# An antibody Fv against a nucleotidyltransferase domain

The starting design is an antibody Fv for which the model finds no confident placement on its target, a nucleotidyltransferase domain-containing protein from a Deltaproteobacteria bacterium (the sequence may be just one domain).

Target: MSLTAQEQKAVQAFKESLQKYCGKNLMELRLFGSRARGEGHEESDVDILVLLQNASSKDRNFIYGLPADIFLEYEINVSPLVMSQEKFQELKDRERLLAKEIERDGVKL

Starting design: VH: QVQLVQSGAEVKKPGSSVKVSCKASGGTFRRRTIGWVRQAPGQGLEWMGVIDPEYGETDYPQRFQGRVTITADESTATAYMELRSLRSDDTAVYYCARSRHAYLMFDAFAYWGQGTLVTVSS VL: DIQMTQSPSSLSASVGDRVTITCRASDMDDYILNWYQHKPGEAPKLLIYSNFNLYTGVPSRFSGSGSGTDFTLTINNLQPEDFATYYCQQYDFGESSFGGGTKVEIK

Predicted complex (target, then binder):
Amino acid sequence: MSLTAQEQKAVQAFKESLQKYCGKNLMELRLFGSRARGEGHEESDVDILVLLQNASSKDRNFIYGLPADIFLEYEINVSPLVMSQEKFQELKDRERLLAKEIERDGVKL
Amino acid sequence: QVQLVQSGAEVKKPGSSVKVSCKASGGTFRRRTIGWVRQAPGQGLEWMGVIDPEYGETDYPQRFQGRVTITADESTATAYMELRSLRSDDTAVYYCARSRHAYLMFDAFAYWGQGTLVTVSS
Amino acid sequence: DIQMTQSPSSLSASVGDRVTITCRASDMDDYILNWYQHKPGEAPKLLIYSNFNLYTGVPSRFSGSGSGTDFTLTINNLQPEDFATYYCQQYDFGESSFGGGTKVEIK
């Protein structure tokens, strides 16, 4: 995992916004992709899995809107991937590439 | 700058196969999903599948399962799509495309090849 | 399988109009939608990714929204260069599909 100091601040702000909005519905945040493997470049996004107990359209809309606020303050591109725990377990059971990569490389936030 | 350059147009007979190449330059090939999309005359866009070039893992829609094979050669930064048992309704422009993000097989396709016309006629 | 219904299949509008294009999934699952513009003789262009996010270089008159299984692309202040066919794309965790397309014609 390699996050710059500015990226760490952006991720912390993103996490705090999610905790405030989602409360107990927020089950896990996990960094994945190139940043989780320590292979990121300056132009790479910060890919974050957002696991919810229930992934309502209202919650998804709120979370997918957060990256713009984060970019305005930190100039960091955070790229959330939002799904329910049930859906993520389904991906793991089906051995889908996405789930395999997140399980292999992911770092709990 | 990411560029995707595809092989040239092909004319094929029904029952044969076609293999279209897609050479990537600019950016990192092994960490990006390559997908294939086609458009038949008068039709919309149709997703054909994706590959993760680093691990060689693929996903295809069920209607193409068994007829399409997507491969990648990391050493040449080239992806390939082979469609077998061609029919006349496989006549289309075939595009390769690359994801915006690394390792997201379902990410938006930000970079596209120029397209390859494949004509299937007797 | 998840079925995407894109509507309308075509529309005509004048420069300056606001147009709205809708994609609907067949159920209320965890989907992400992307939107593309496609003009004859060109490759598709990404407009909006992950429901709402405007891709780099895309004019701000384009926007995306969603509620439940309904996802909408809006073009405000329609310009002559905006006549094209527009496609939504959903992904379902390693699988993807495109909507049927909406042809936008300028009156």

All structures and changes in binding described here are predictions, and none is a measurement. HC and LC mark the binder's heavy and light chains, numbered sequentially along each chain. Every step mutates the best design so far, called the reference, and is compared with it.

## The CDR loops

Step 1, HC A102P + LC I32V, ranks worse than the start. Proline restricts the backbone of CDR-H3, and valine shortens a hydrophobic side chain in CDR-L1. Neither design has a reliable pose, so contacts cannot explain the difference.

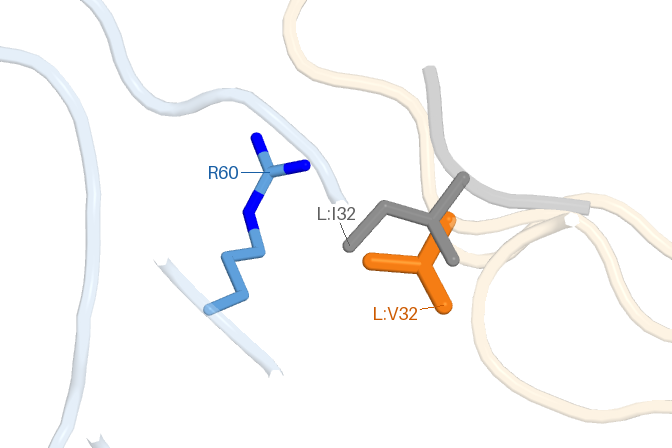
LC I32V near target R60, with the old binder laid onto the new pose; in close-ups the old side chain is gray, the new one orange and the target's residues blue. Dashes in these pictures mark polar contacts in a single prediction; the discussion ignores those that don't recur across predictions.

Step 2, HC R31G + HC E57F, leaves the prediction about where it was. It removes a positive charge from CDR-H1 and trades an acid in CDR-H2 for an aromatic ring. The placement remains uncertain.

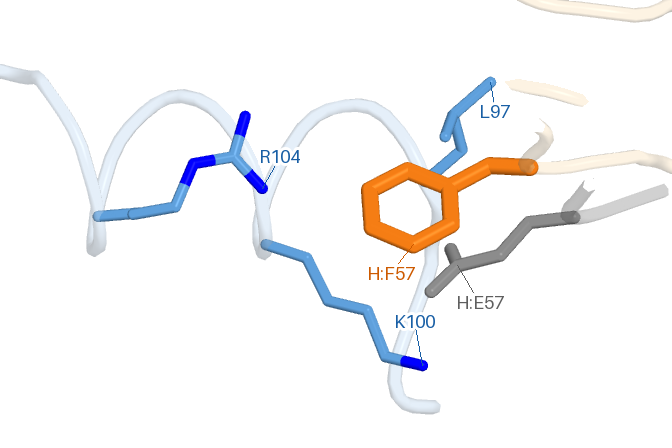
HC E57F with target L97, K100 and R104.

Step 3, HC H101Y + LC D30W, ranks about level with the start. Larger aromatic side chains in CDR-H3 and CDR-L1 offer more surface to bury, but no dependable pose emerges.

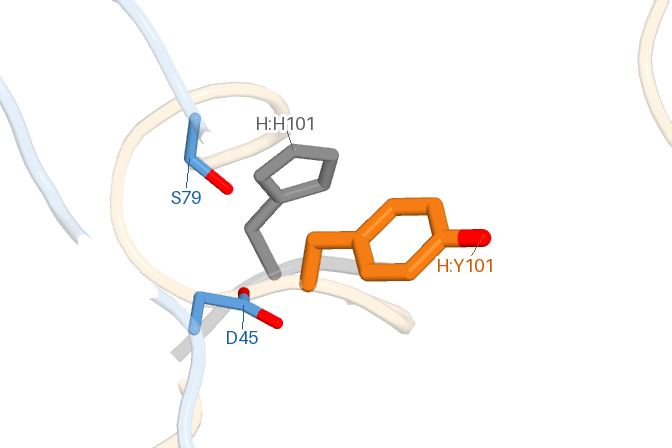
HC H101Y with target D45 and S79, the old binder laid onto the new pose.

Step 4, HC F109L, comes out behind in the prediction. An aromatic residue at the end of CDR-H3 becomes a smaller aliphatic one, with no trustworthy interface to show why that matters. The start is still the reference.

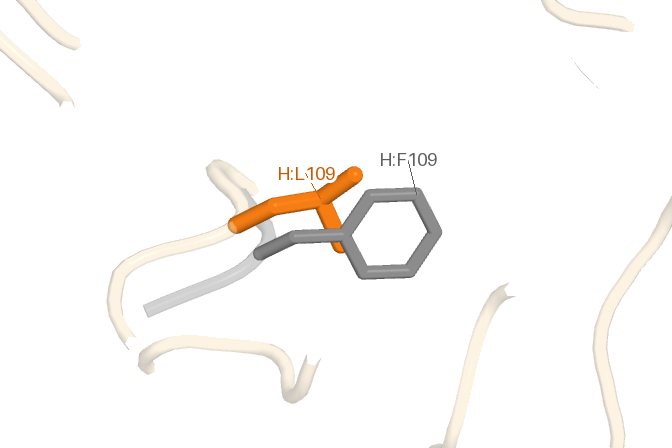
HC F109L, with no target residue close enough to draw.

## CDR-H3 and the light-chain loops

Step 5, HC H101K + LC G94D, is computed to be highly favorable, and the Fv now has a confident pose. HC K101 in CDR-H3 lies against target D45, forms salt bridges with D45 and D47, and hydrogen-bonds to target S79. Lysine is long and reliably positive, which suits this acidic pair better than a mostly neutral histidine would be expected to.

In CDR-L3, where glycine offered no side chain, LC D94 forms salt bridges with target K87 and R94, although the like-charged target E90 is nearby. The inference is that matching charges at two separate patches fixes the orientation of the Fv. The mutations arrive together, so neither can take the credit alone. Both enter the reference.

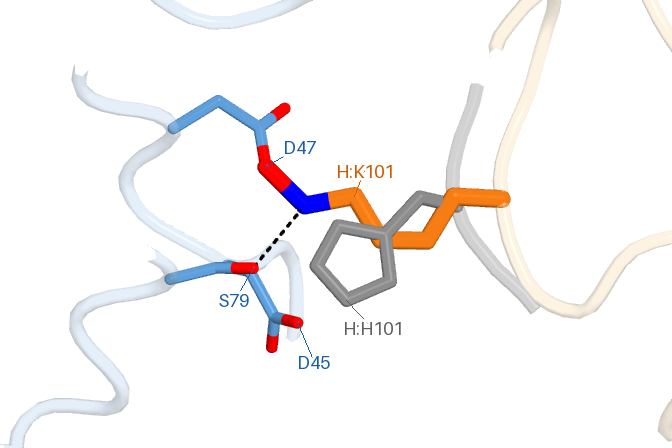
HC H101K with target D45, D47 and S79.

With step 6, LC D30L + LC I32L, predicted affinity is far lower. In the reference, LC D30 of CDR-L1 rests against target M83 and K87 and hydrogen-bonds to target S84, including its backbone. Leucine cannot make those bonds and only grazes target R60.

LC L32 settles against target Y64, where isoleucine only brushed Y64 and L81. Meanwhile, target K87 loses a hydrogen bond from the LC D92 backbone and its packing with LC F93. The lost polar anchoring plausibly outweighs the added hydrophobic contact, though the two mutations are not separated. Neither is kept.

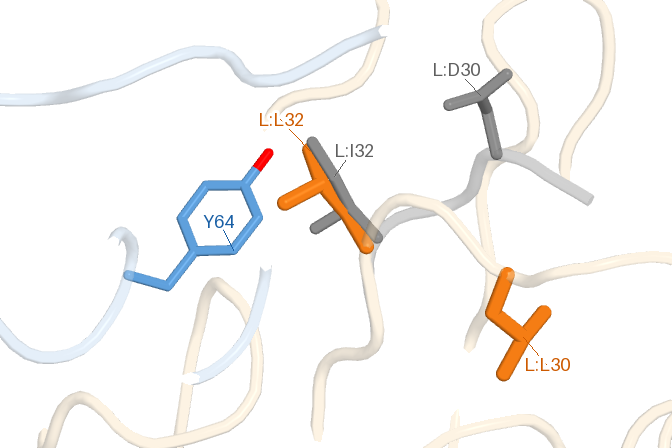
LC D30L + LC I32L with target Y64, the old binder laid onto the new pose.

## The heavy chain around target L97

Step 7, HC E57D, ranks worse and is dropped. Both acids at this CDR-H2 position contact target L97, but glutamate pairs with target K100, whereas the shorter aspartate pairs with target R104. HC D59 also gains contact with L97, and LC D30 gains a salt bridge with target R60. These contacts do not readily explain the decline. Side-chain reach may matter even when the charge is preserved.

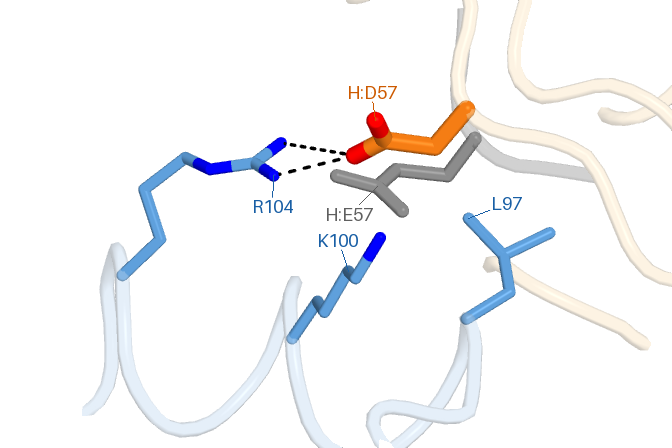
HC E57D with target L97, K100 and R104, the old binder laid onto the new pose.

Step 8, HC D52E, comes out ahead in the prediction and becomes the reference. This CDR-H2 residue lies against target L97 before and after, so the visible changes are among its neighbors. HC R31 switches its salt bridge from target E39 to E101, despite approaching the positive target R104. HC E57 gives up target K100 and moves against R96. The extra methylene may let the heavy chain sit more comfortably along this helix.

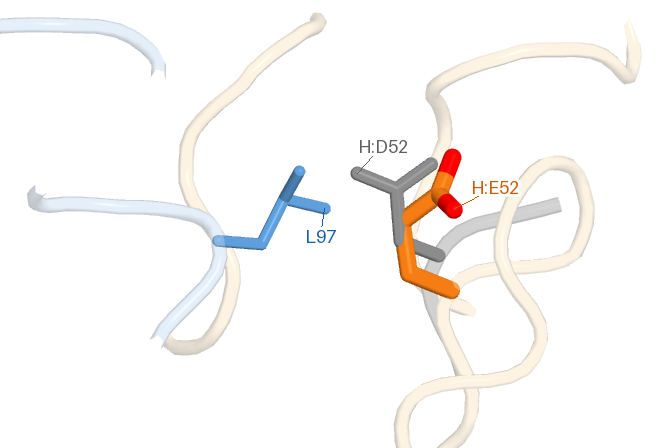
HC D52E with target L97.

Step 9, HC E52I, is far less likely to bind, by the model. Isoleucine still touches target L97, but HC R31 returns from target E101 to E39, and HC E57 leaves target R96. A new hydrogen bond from HC Y55 to target R104 and new packing between HC L104 and target L98 do not compensate.

Aspartate, glutamate and isoleucine all reach L97, so that contact alone cannot account for their ranking. Glutamate, which stays, seems to support the best arrangement of the surrounding loops. A leucine on the target does not always call for a hydrophobic partner.

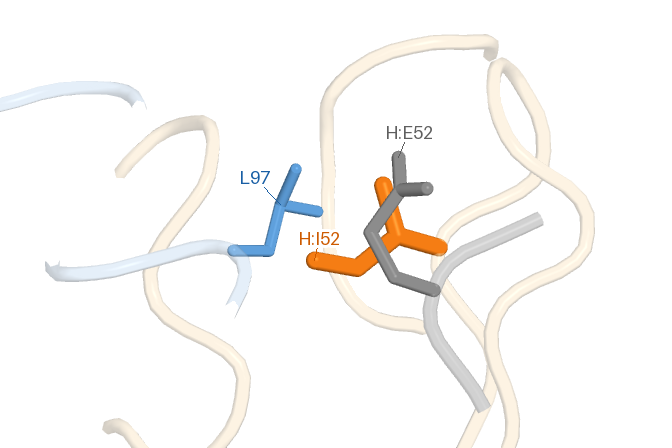
HC E52I with target L97.

## CDR-H1 and the hydrophobic surface

Step 10, HC R31K + LC F93N, is computed to be strongly unfavorable, and the pose is no longer confident. In the reference, HC R31 pairs with target E101, while the ring of LC F93 in CDR-L3 nestles among target L81, M83, K87 and L91. Lysine preserves the charge of arginine, but a small, polar asparagine cannot replace that broad nonpolar contact. Losing the ring is the likelier cause, though this pair cannot establish it. Both mutations are discarded.

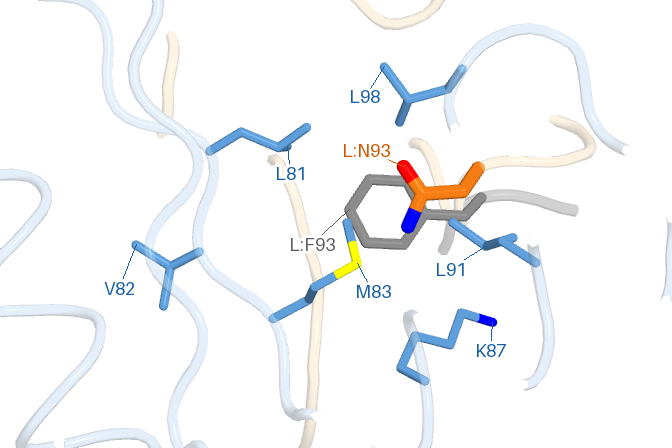
LC F93N with target L81, V82, M83, K87, L91 and L98.

Predicted affinity is higher after step 11, HC R30S + HC A108G, and both mutations are carried forward. Neither position, in CDR-H1 and CDR-H3 respectively, makes a persistent contact with the target before or after. Elsewhere, HC Y103 moves from target R37 to L97, the LC D92 backbone loses its hydrogen bond to target K87, and LC D94 is no longer close to target E90.

The benefit appears indirect. Glycine may give CDR-H3 more freedom, or serine may relieve crowding of positive charge in an arginine-rich CDR-H1.

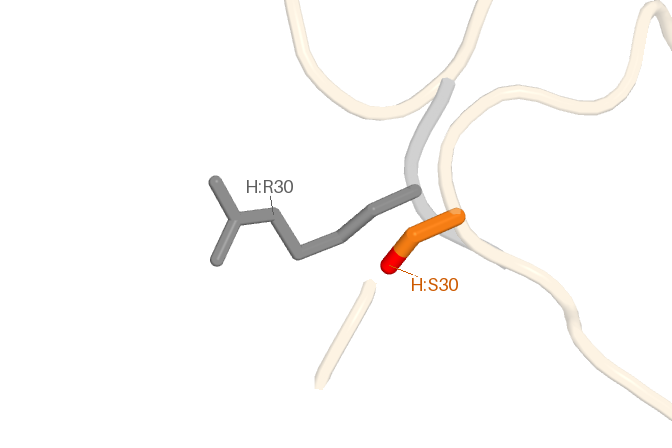
HC R30S, with no target residue close enough to draw.

Step 12, HC L104M + LC Y31R, ranks worse and is not kept. HC L104 in CDR-H3 sits against target F32, while LC Y31 in CDR-L1 lies along target R60 and makes a backbone hydrogen bond with it. Neither replacement holds a steady contact, and the framework residue LC G68 loses its backbone hydrogen bond to target N61. Flexible methionine may fit less snugly than leucine, and arginine would bring a positive charge toward R60. Either could contribute.

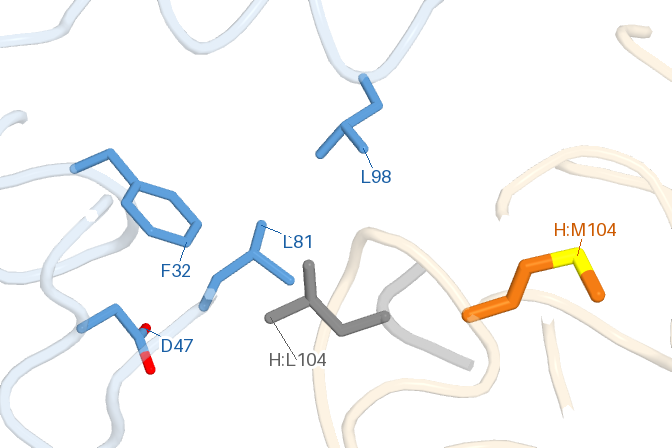
HC L104M with target F32, D47, L81 and L98.

## The basic patch and the Y64 helix

Step 13, LC D94E, is computed to be roughly neutral, so aspartate stays. By now LC D94 forms salt bridges with target K87, R94 and R96, and glutamate preserves them all. Its longer side chain adds contact with target L91 but approaches target E90, while HC Y103 loses target L97. These effects may cancel. Unlike HC position 57, this position accepts either acid about equally.

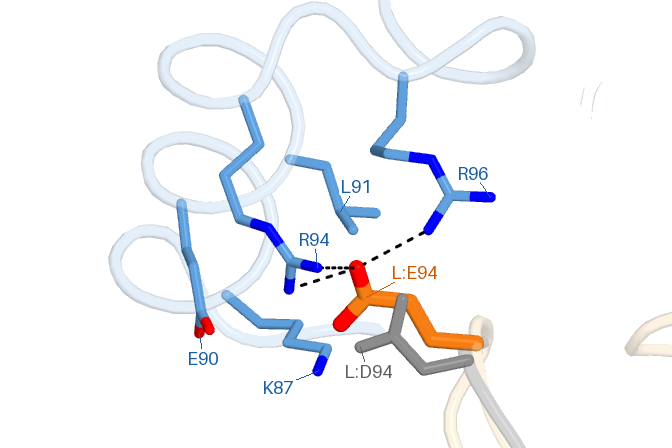
LC D94E with target K87, E90, L91, R94 and R96.

Step 14, HC E52I + LC N51Q, comes out behind in the prediction, leaving the reference unchanged. HC position 52 still contacts target L97, and LC position 51 in CDR-L2 still contacts target Y64. LC S50 and LC F71 gain packing with target Y64 and N61, respectively. However, LC Y31 loses its backbone hydrogen bond to target R60, and LC D94 nears target E90. The decline agrees with step 9, which makes isoleucine the main suspect and leaves glutamine's own effect unknown.

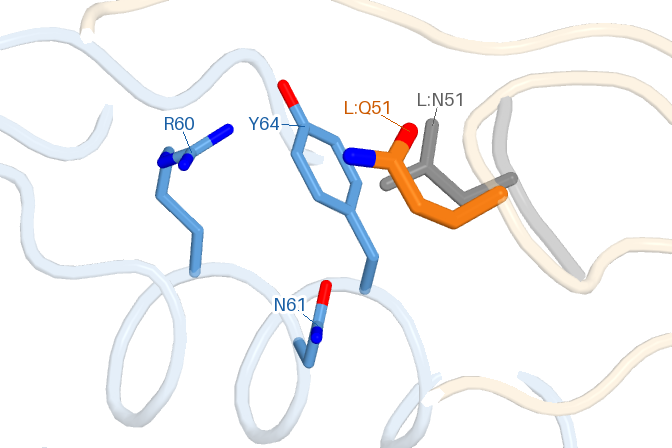
LC N51Q with target R60, N61 and Y64.

In step 15, HC D59F + LC D92Q, predicted affinity is much lower, and both mutations are rejected. HC D59 in CDR-H2 forms a salt bridge with target R96, whereas phenylalanine can only lie against it. LC D92 in CDR-L3 has a marginal contact with target K87, and glutamine has no lasting one. The unmutated LC D94 also loses its salt bridges to K87 and R96. Removing two acids beside a basic patch probably disrupts the wider charge network.

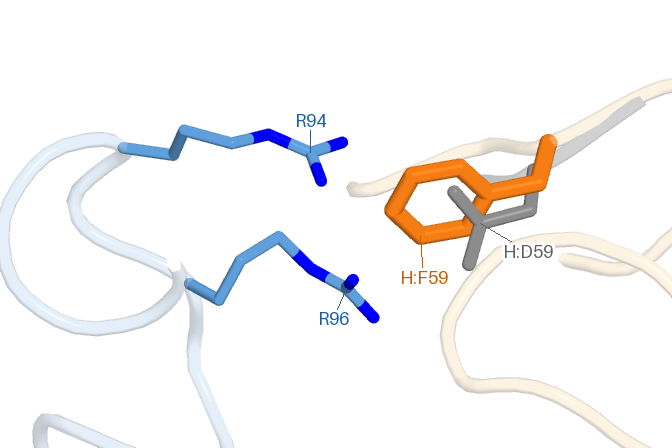
HC D59F with target R94 and R96.

## What the target wants

The best design is the reference from step 11, carrying HC R30S + HC D52E + HC H101K + HC A108G + LC G94D. It ranks far better than the start and has a confident predicted interface.

Final design: VH: QVQLVQSGAEVKKPGSSVKVSCKASGGTFSRRTIGWVRQAPGQGLEWMGVIEPEYGETDYPQRFQGRVTITADESTATAYMELRSLRSDDTAVYYCARSRKAYLMFDGFAYWGQGTLVTVSS VL: DIQMTQSPSSLSASVGDRVTITCRASDMDDYILNWYQHKPGEAPKLLIYSNFNLYTGVPSRFSGSGSGTDFTLTINNLQPEDFATYYCQQYDFDESSFGGGTKVEIK

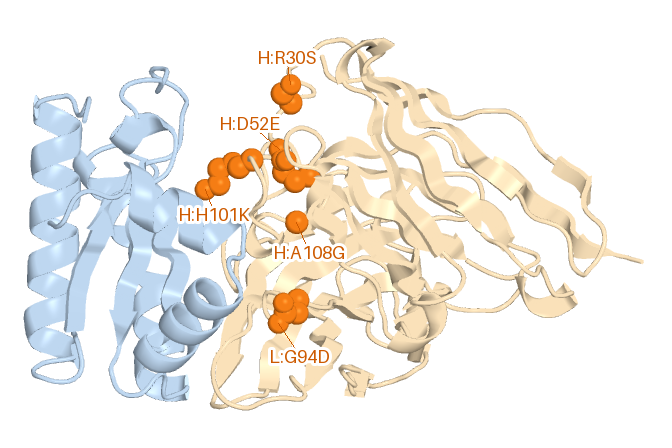
The whole final complex, with the target pale blue, the binder pale orange and side chains that differ from the start as orange spheres.

The predictions favor complementary charge at two patches. Target D45 and D47 take lysine at HC 101, with HC R100 also pairing with D45. Target K87, R94 and R96 take either acid at LC 94, with HC E57 and HC D59 also engaging R96.

They also favor keeping the nonpolar contacts: LC F93 against target L81, M83 and L91, HC L104 against target F32, and LC Y31 along target R60. Polar LC D30 supplies hydrogen bonds to target S84. Near target L97, glutamate is preferred at both HC 52 and HC 57. Small residues at HC 30 and HC 108 are favored as a pair, without touching the target.

The predictions argue against isoleucine at HC 52 and aspartate at HC 57. With less certainty, because these mutations come in pairs, they also argue against removing the acids facing the basic patch, making LC 30 hydrophobic, or replacing the aromatic rings at LC 31 and LC 93.